Designing a minibinder for the Pseudomonas phage transcriptional activator Ogr/delta

Target sequence: MRIYCPECDSKARIATREEISRQFVKLYCQCTNGHCGQRFVMQLTFSHALLGPSSPLDKLLFDRLREMPSKERRTLFDQLESVTVADRSA

Starting binder: SNKEKEEEAEVEFMVNELEDIAEEVEENGGVTEETEEKMAKIFLKLIEIAPKNPKLLKKFIEKVKKNPKARKVMAPKAARMIAYGKRYLS

Predicted complex (target, then binder):
């Protein structure tokens, strides 16, 4: 896991970890740049599962996705994938 | 035409909803159940639109790609749906 200092953008290291729960961890970090030396706290939190539905409404969403004809689903995914690709023109 | 005007209004409405979600996420300091529910509703509508009006879907996606706020909140969920489909669906 790579963490960067918010002050100087140099690499930082995780000095200690505080597990508040299995889904919430505080990471006590220190900048590795000797001219900065900043200490800061990062948070590692569970957001949601990537595989399968995470809520009743997500279950409905994925059920509808499964019911789509595969050709139409593939077209939808092609369009959605274009949103997930990094845009380097600007 | 009246149909083309209604389609443009629908696209603008969905993009505005994504911007509103992005602002709510920023104000709350993260995703909440309410913002997840609103995002799921947008994707349910896209699933409905995709087979019935592919041109409308394409127009919506092009506007999202040019809107950093909308793209920021839409891209993670789009990536989840694609990953689910690649693993469990054809």
């Amino acid at each position: 896991m790579r963490i960067y200092c918010p002050e100087c953008d140099s690499k930082a290291r995780i000095a200690t970890r505080e597990e508040i729960s299995r889904q919430f961890v505080k990471l006590y970090c220190q900048c590795t740049n000797g001219h900065c030396g900043q200490r800061f706290v990062m948070q590692l939190t569970f957001s949601h599962a990537l595989l399968g539905p995470s809520s009743p409404l997500d279950k409905l969403l994925f059920d509808r996705l499964r019911e789509m004809p595969s050709k139409e689903r593939r077209t939808l995914f092609d369009q959605l994938e274009s949103v997930t690709v990094a845009d380097r023109s600007a | 035409s009246n149909k083309e005007k209604e389609e443009e209004a629908e696209v603008e409405f969905m993009v505005n909803e994504l911007e509103d979600i992005a602002e709510e996420v920023e104000e709350n300091g993260g995703v909440t159940e309410e913002t997840e529910e609103k995002m799921a509703k947008i994707f349910l509508k896209l699933i409905e639109i995709a087979p019935k009006n592919p041109k409308l879907l394409k127009k919506f996606i092009e506007k999202v790609k040019k809107n950093p706020k909308a793209r920021k909140v839409m891209a993670p969920k789009a990536a989840r749906m694609i990953a689910y489909g690649k693993r469990y669906l054809s």

All structures and outcomes here were computed, not measured in an experiment.

The first candidate was L44W/M81E/R87Y/L89I. Binder L44 had packed against target L57, L60, L61 and R64, and binder M81 against target L61, F62 and L65. Binder R87 had grazed target L51, while binder L89 met target L65, R66 and R73. The prediction was a large setback. No reliable complex emerged, so there were no new contacts to read. Tryptophan may have crowded the leucines, and burying glutamate is generally costly.

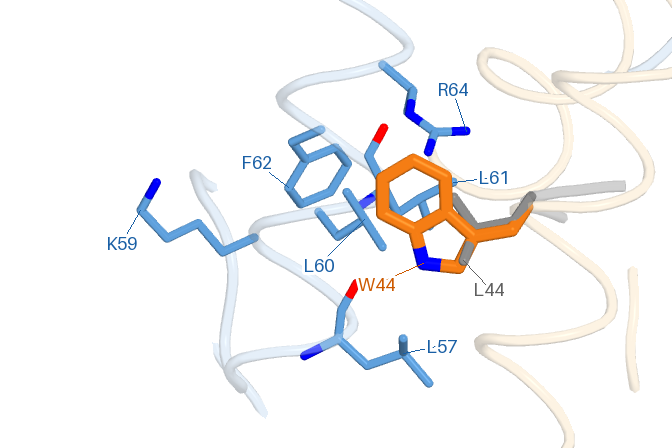
L44W near target L57, L60, L61 and R64, overlaid on the earlier pose, with the old side chain gray, the new orange and target residues blue. Only one of the repeated predictions is pictured each time, with dashes for its possible hydrogen bonds; the discussion ignores those that don't recur across predictions.

F43M changed a binder phenylalanine that touched target L61 and L80. It was predicted to match the baseline, the best design so far. Methionine kept L61 while binder M81 picked up target L80, perhaps compensating for the missing ring.

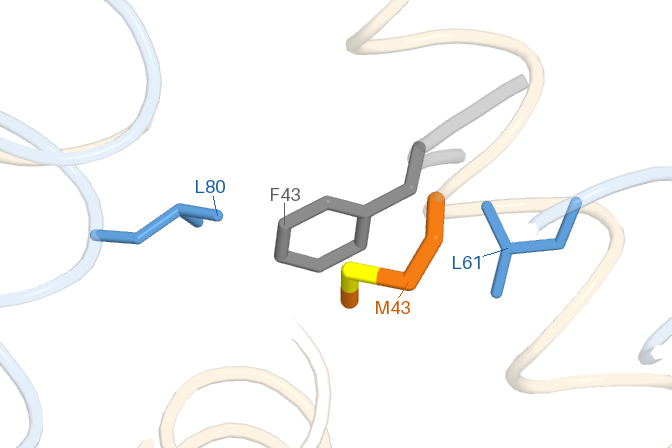
F43M beside target L61 and L80.

Next came E37M/L46K/I47V/R71H. Binder E37 had met target L57, L46 had brushed target L76 and L80, and I47 had packed against target L61, R64, L65 and M68. Binder R71 had hydrogen-bonded to the backbone of target V83 and V85. With these mutations, binding would probably be badly compromised. M37 kept its partner, but V47 retained only L65, H71 bonded only to V83, and K46 made no lasting contact. Lysine may have suited the nearby leucines poorly, though no single cause was isolated.

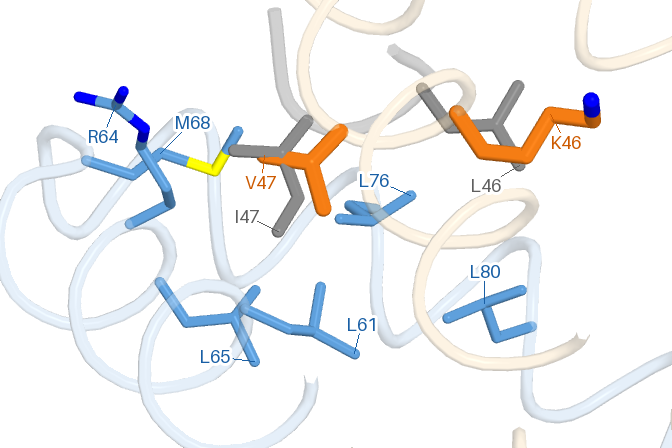
I47V and L46K near target L61, R64, L65, M68, L76 and L80.

I47Y/A50Y/K77I/A79T also replaced binder I47, along with A50 against target L76, K77 in a salt bridge with target D58, and A79 near target T84. The predicted result was a setback. Y47 added target L76 and a hydrogen bond to the L61 backbone, but Y50 found no stable partner and T79 remained peripheral. Isoleucine could not keep the salt bridge, a loss that may have outweighed the gains.

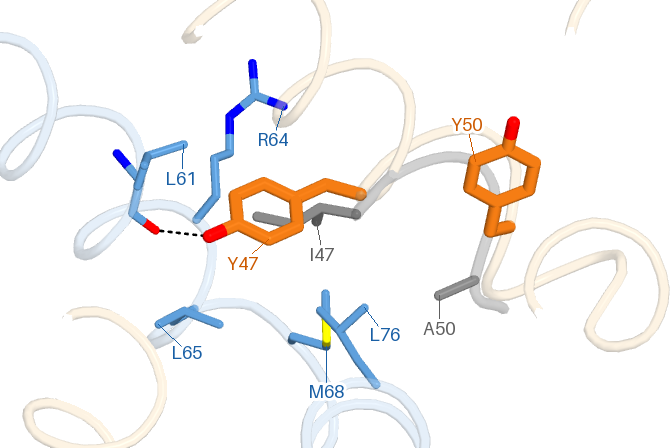
I47Y and A50Y near target L61, R64, L65, M68 and L76, with the old binder overlaid on the new pose.

T35E altered a position in the binder's second helix with no lasting target contact. Its predicted standing equalled the baseline's. Glutamate also stayed clear, presumably leaving its charge little to act on.

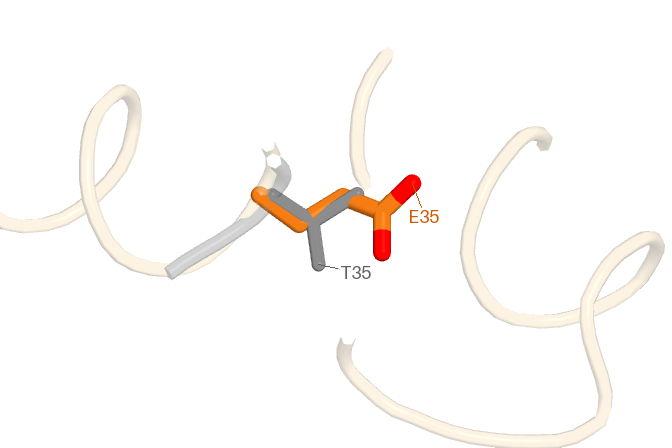
T35E, with the old binder overlaid on the new pose and no target residue close enough to show.

E36R reversed the charge of a binder glutamate lying close to target D58. Binding would probably be improved, and this candidate became the baseline. Arginine only grazed target S54, so relief of repulsion between two acids was a likelier explanation than a new bond. Elsewhere, binder R71 traded its backbone hydrogen bonds for packing against target A86 and D87.

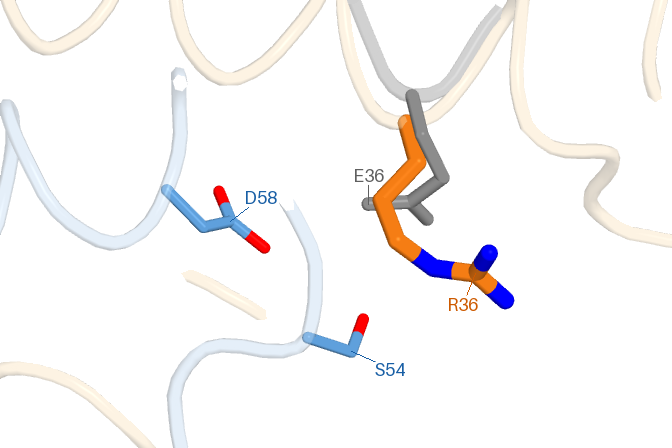
E36R near target S54 and D58.

A75T changed an alanine in the binder's fourth helix that rested against target T84 and D87. The prediction was a large setback. Threonine held neither partner, the binder shifted, and contacts with target L61, E72 and L76 were lost along the second helix. This single mutation suggested that the site had little room for a branched side chain.

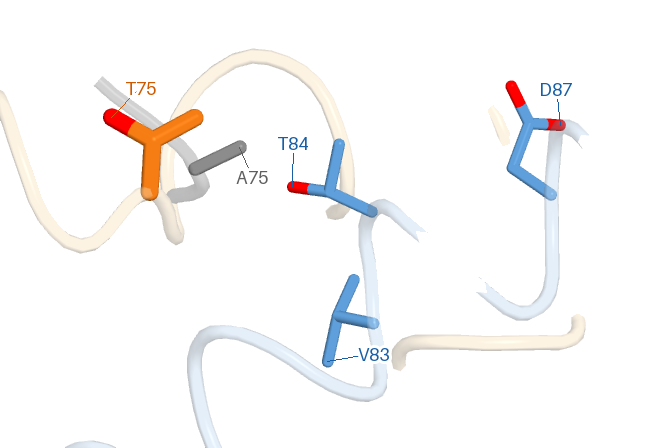
A75T near target V83, T84 and D87.

F43L/L57D/K77R/A79D revisited binder F43, K77 and A79, and changed binder L57, which had packed against target L76 and Q79. It was predicted to underperform the baseline. R77 preserved the salt bridge to target D58, and D79 formed one with target R88. However, L43 lost target L80, and D57 gave up its packing for a hydrogen bond to Q79. The polar gains apparently did not repay the lost hydrophobic contact.

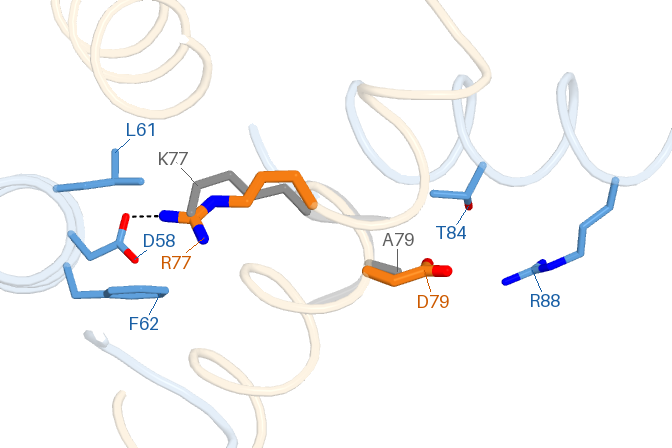
K77R and A79D near target D58, L61, F62, T84 and R88.

F43M was then tried with R36 present, again replacing the ring against target L61 and L80. Binding would probably be unaffected. As before, methionine held L61 and binder M81 took over L80.

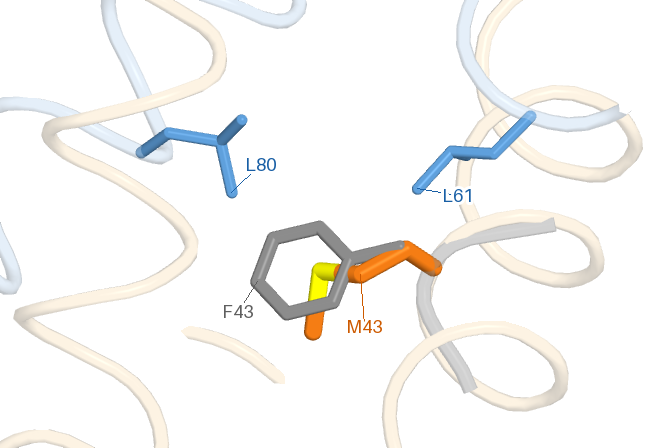
F43M with target L61 and L80.

F43M/L46V/A50N/M74F combined that mutation with changes to binder A50, against target L76, and to L46 and M74, both skirting target L80. The predicted change was neutral. N50 hydrogen-bonded to the backbone of target E72, F74 packed against target L80 and V83, and V46 stayed marginal. Binder L44 and L57 lost some packing, which may have cancelled the gains.

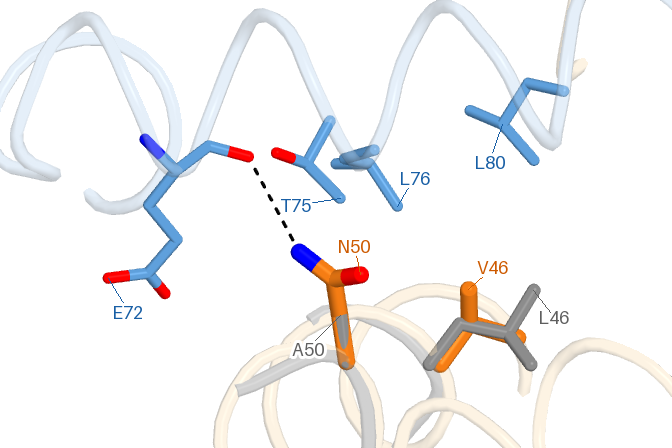
A50N and L46V near target E72, T75, L76 and L80, with the old binder overlaid on the new pose.

I47V alone shortened the binder side chain lying among target L61, R64, L65 and M68. It was predicted to match the baseline. Valine lost only L61, suggesting that it had not by itself caused the earlier setback with E37M/L46K/I47V/R71H.

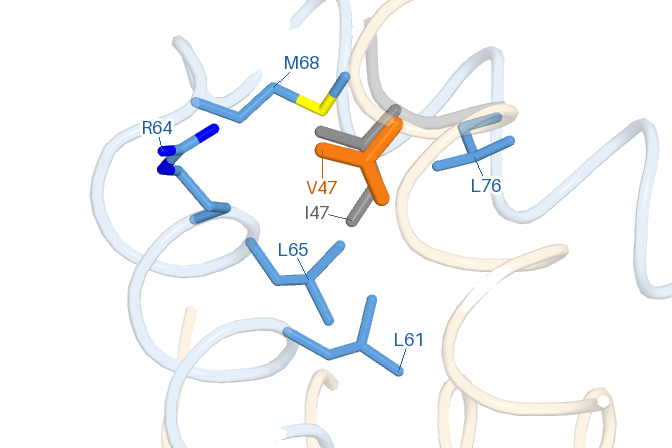
I47V among target L61, R64, L65, M68 and L76.

L44Y/V64K/K65A/K72E changed binder L44 in its leucine-rich site, V64 against target V83, K65 against target S82, V83 and A86, and K72 near target D87. Binding would probably be severely compromised. Y44 lost target L57 and L60, A65 kept only S82, and K64 and E72 had no lasting partners. Both aromatics tried at binder position 44 accompanied large setbacks, hinting at poor fit, although neither was tested alone.

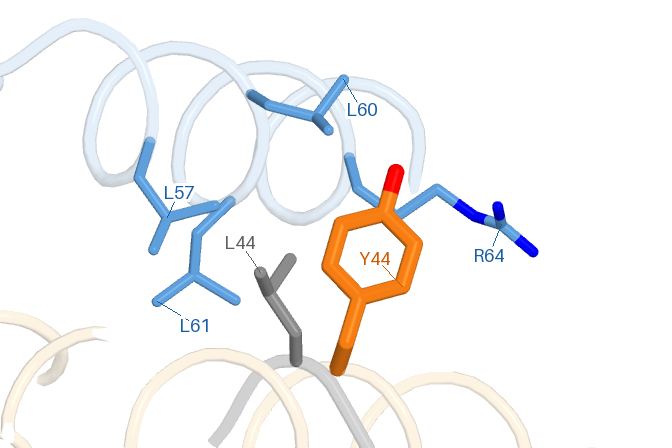
L44Y near target L57, L60, L61 and R64.

In L46Y/L57M/A75V/I82V, binder L46 had skirted target L76 and L80, L57 had met target L76 and Q79, and A75 had faced target T84 and D87. Binder I82 had packed against target F77, L80 and E81. The prediction was a setback. Y46 packed against both leucines and hydrogen-bonded to Q79, but M57 disengaged and V82 lost L80. V75 touched target V83 and T84 and, being branched like threonine, may have strained the fit.

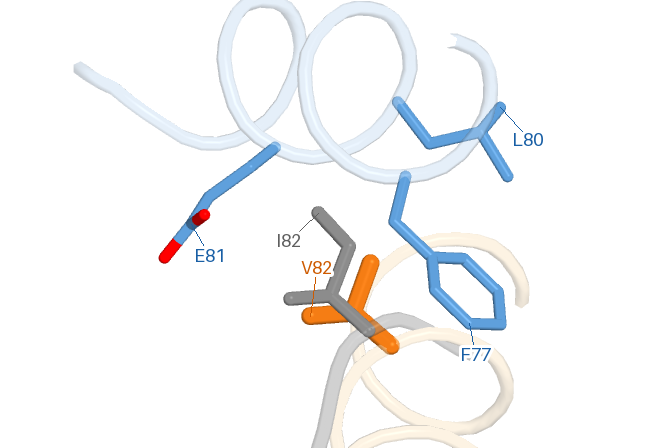
I82V beside target F77, L80 and E81.

L89M changed the binder loop residue against target L65, R66 and R73. It was predicted to stand level with the baseline. Methionine kept the same partners, as might be expected of a similarly sized hydrophobic residue.

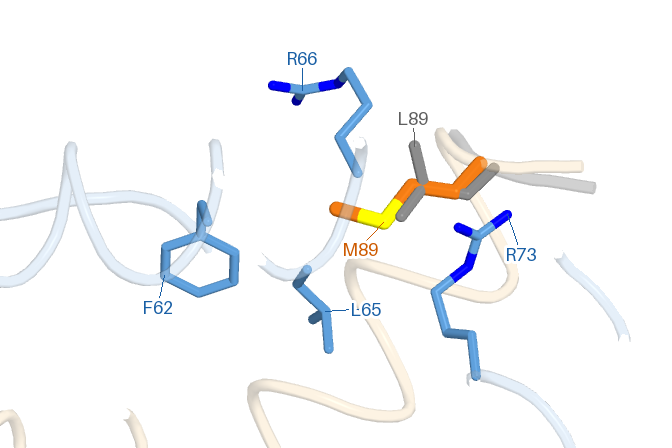
L89M near target F62, L65, R66 and R73.

K58R replaced a lysine in the binder's third helix that just reached target Q79. Binding would probably be unchanged. Arginine preserved both the charge and the glancing contact.

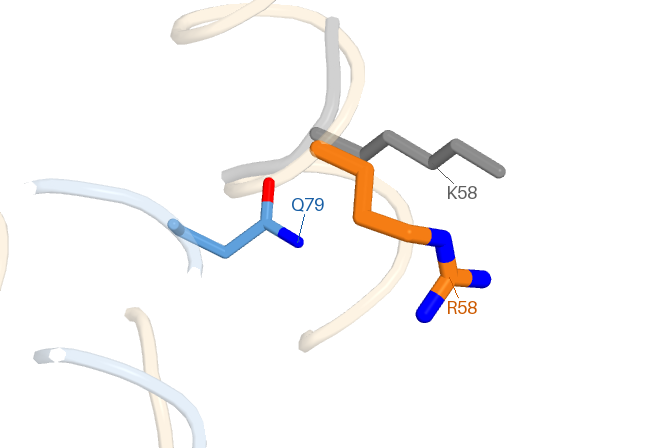
K58R near target Q79.

A50Q/P51S/K66A/R80E changed binder A50, against target L76, and P51, against target E72. Neither binder K66 nor R80 had a lasting contact in this baseline. The prediction was an improvement, and the set was carried forward. Q50 packed against target M68, E72 and T75, and S51 hydrogen-bonded to E72. A66 stayed clear, while E80 met target F62 but lay near the like charge of D58. The polar pair at 50 and 51 plausibly helped, though the mutations were not tested separately.

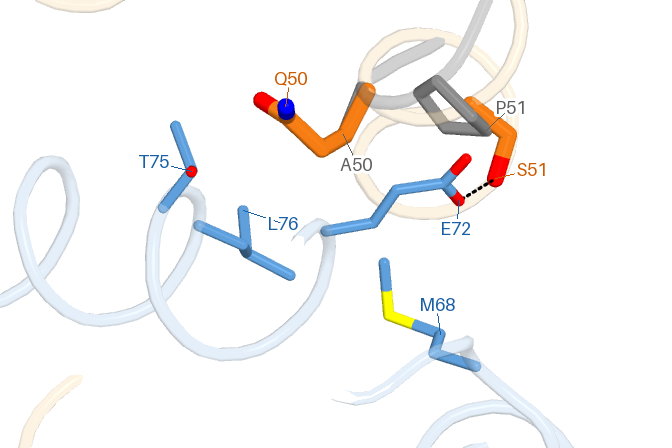
A50Q and P51S near target M68, E72, T75 and L76.

N2G changed a residue at the binder's amino terminus, away from the target. It was predicted to match the new baseline. Glycine made no contact either, which likely explained the tie.

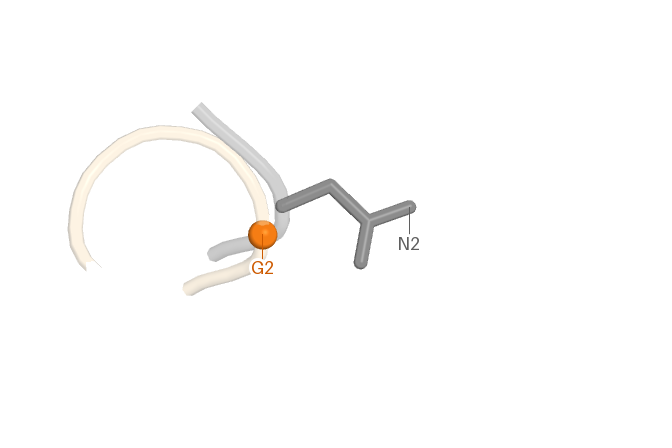
N2G, with the old binder overlaid on the new pose and no target residue within drawing range.

F43M was tested on this baseline too, where the phenylalanine still touched target L61 and L80. Binding would probably stay the same. Once more, binder M81 supplied the L80 contact that methionine lacked.

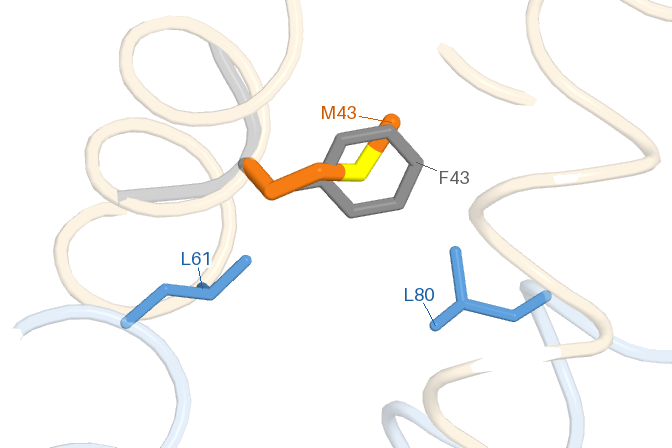
F43M next to target L61 and L80.

E23D shortened an acid in the binder's first helix that had no target partner. The predicted change was neutral. Aspartate kept the charge and remained outside the interface.

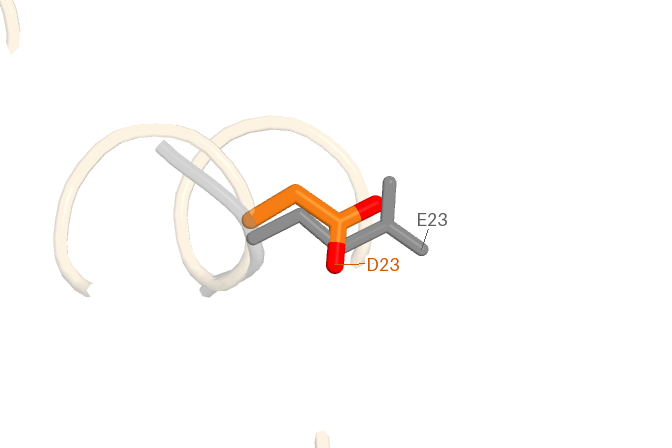
E23D, with no target residue near enough to draw.

The best design carried E36R/A50Q/P51S/K66A/R80E. It was predicted to be far better than the starting binder, with a confidently modelled interface.

Final binder: SNKEKEEEAEVEFMVNELEDIAEEVEENGGVTEETREKMAKIFLKLIEIQSKNPKLLKKFIEKVKANPKARKVMAPKAAEMIAYGKRYLS

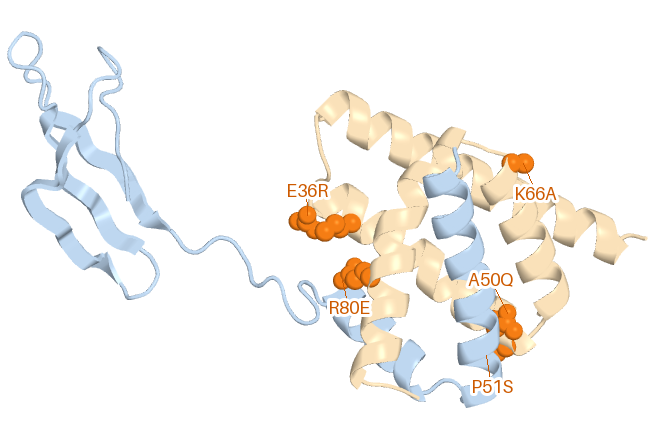
The final complex, with the target pale blue, the binder pale orange and the mutated side chains as orange spheres.

The predictions favored hydrophobic coverage of the target's helices. Binder F43, L44, I47, M81 and L89 covered the patch around target L61 and L65, while binder L57, I61, V64, A78 and I82 covered the stretch from target F77 to V83. Methionine was tolerated at binder positions 43 and 89, as was valine at 47. Position 75 favored a small alanine.

Around this core, the predictions favored arginine over glutamate at binder position 36, and the best design kept K77 paired with target D58 and polar Q50 and S51 by target E72. Its E80 showed that not every acid near D58 was prohibitive. Threonine at binder position 75 was the clearest thing to avoid. Aromatics at 44, charges at the hydrophobic positions 46, 57, 64 and 81, and loss of the positive charge at 77 also looked unfavorable, though that evidence came only from combined mutations.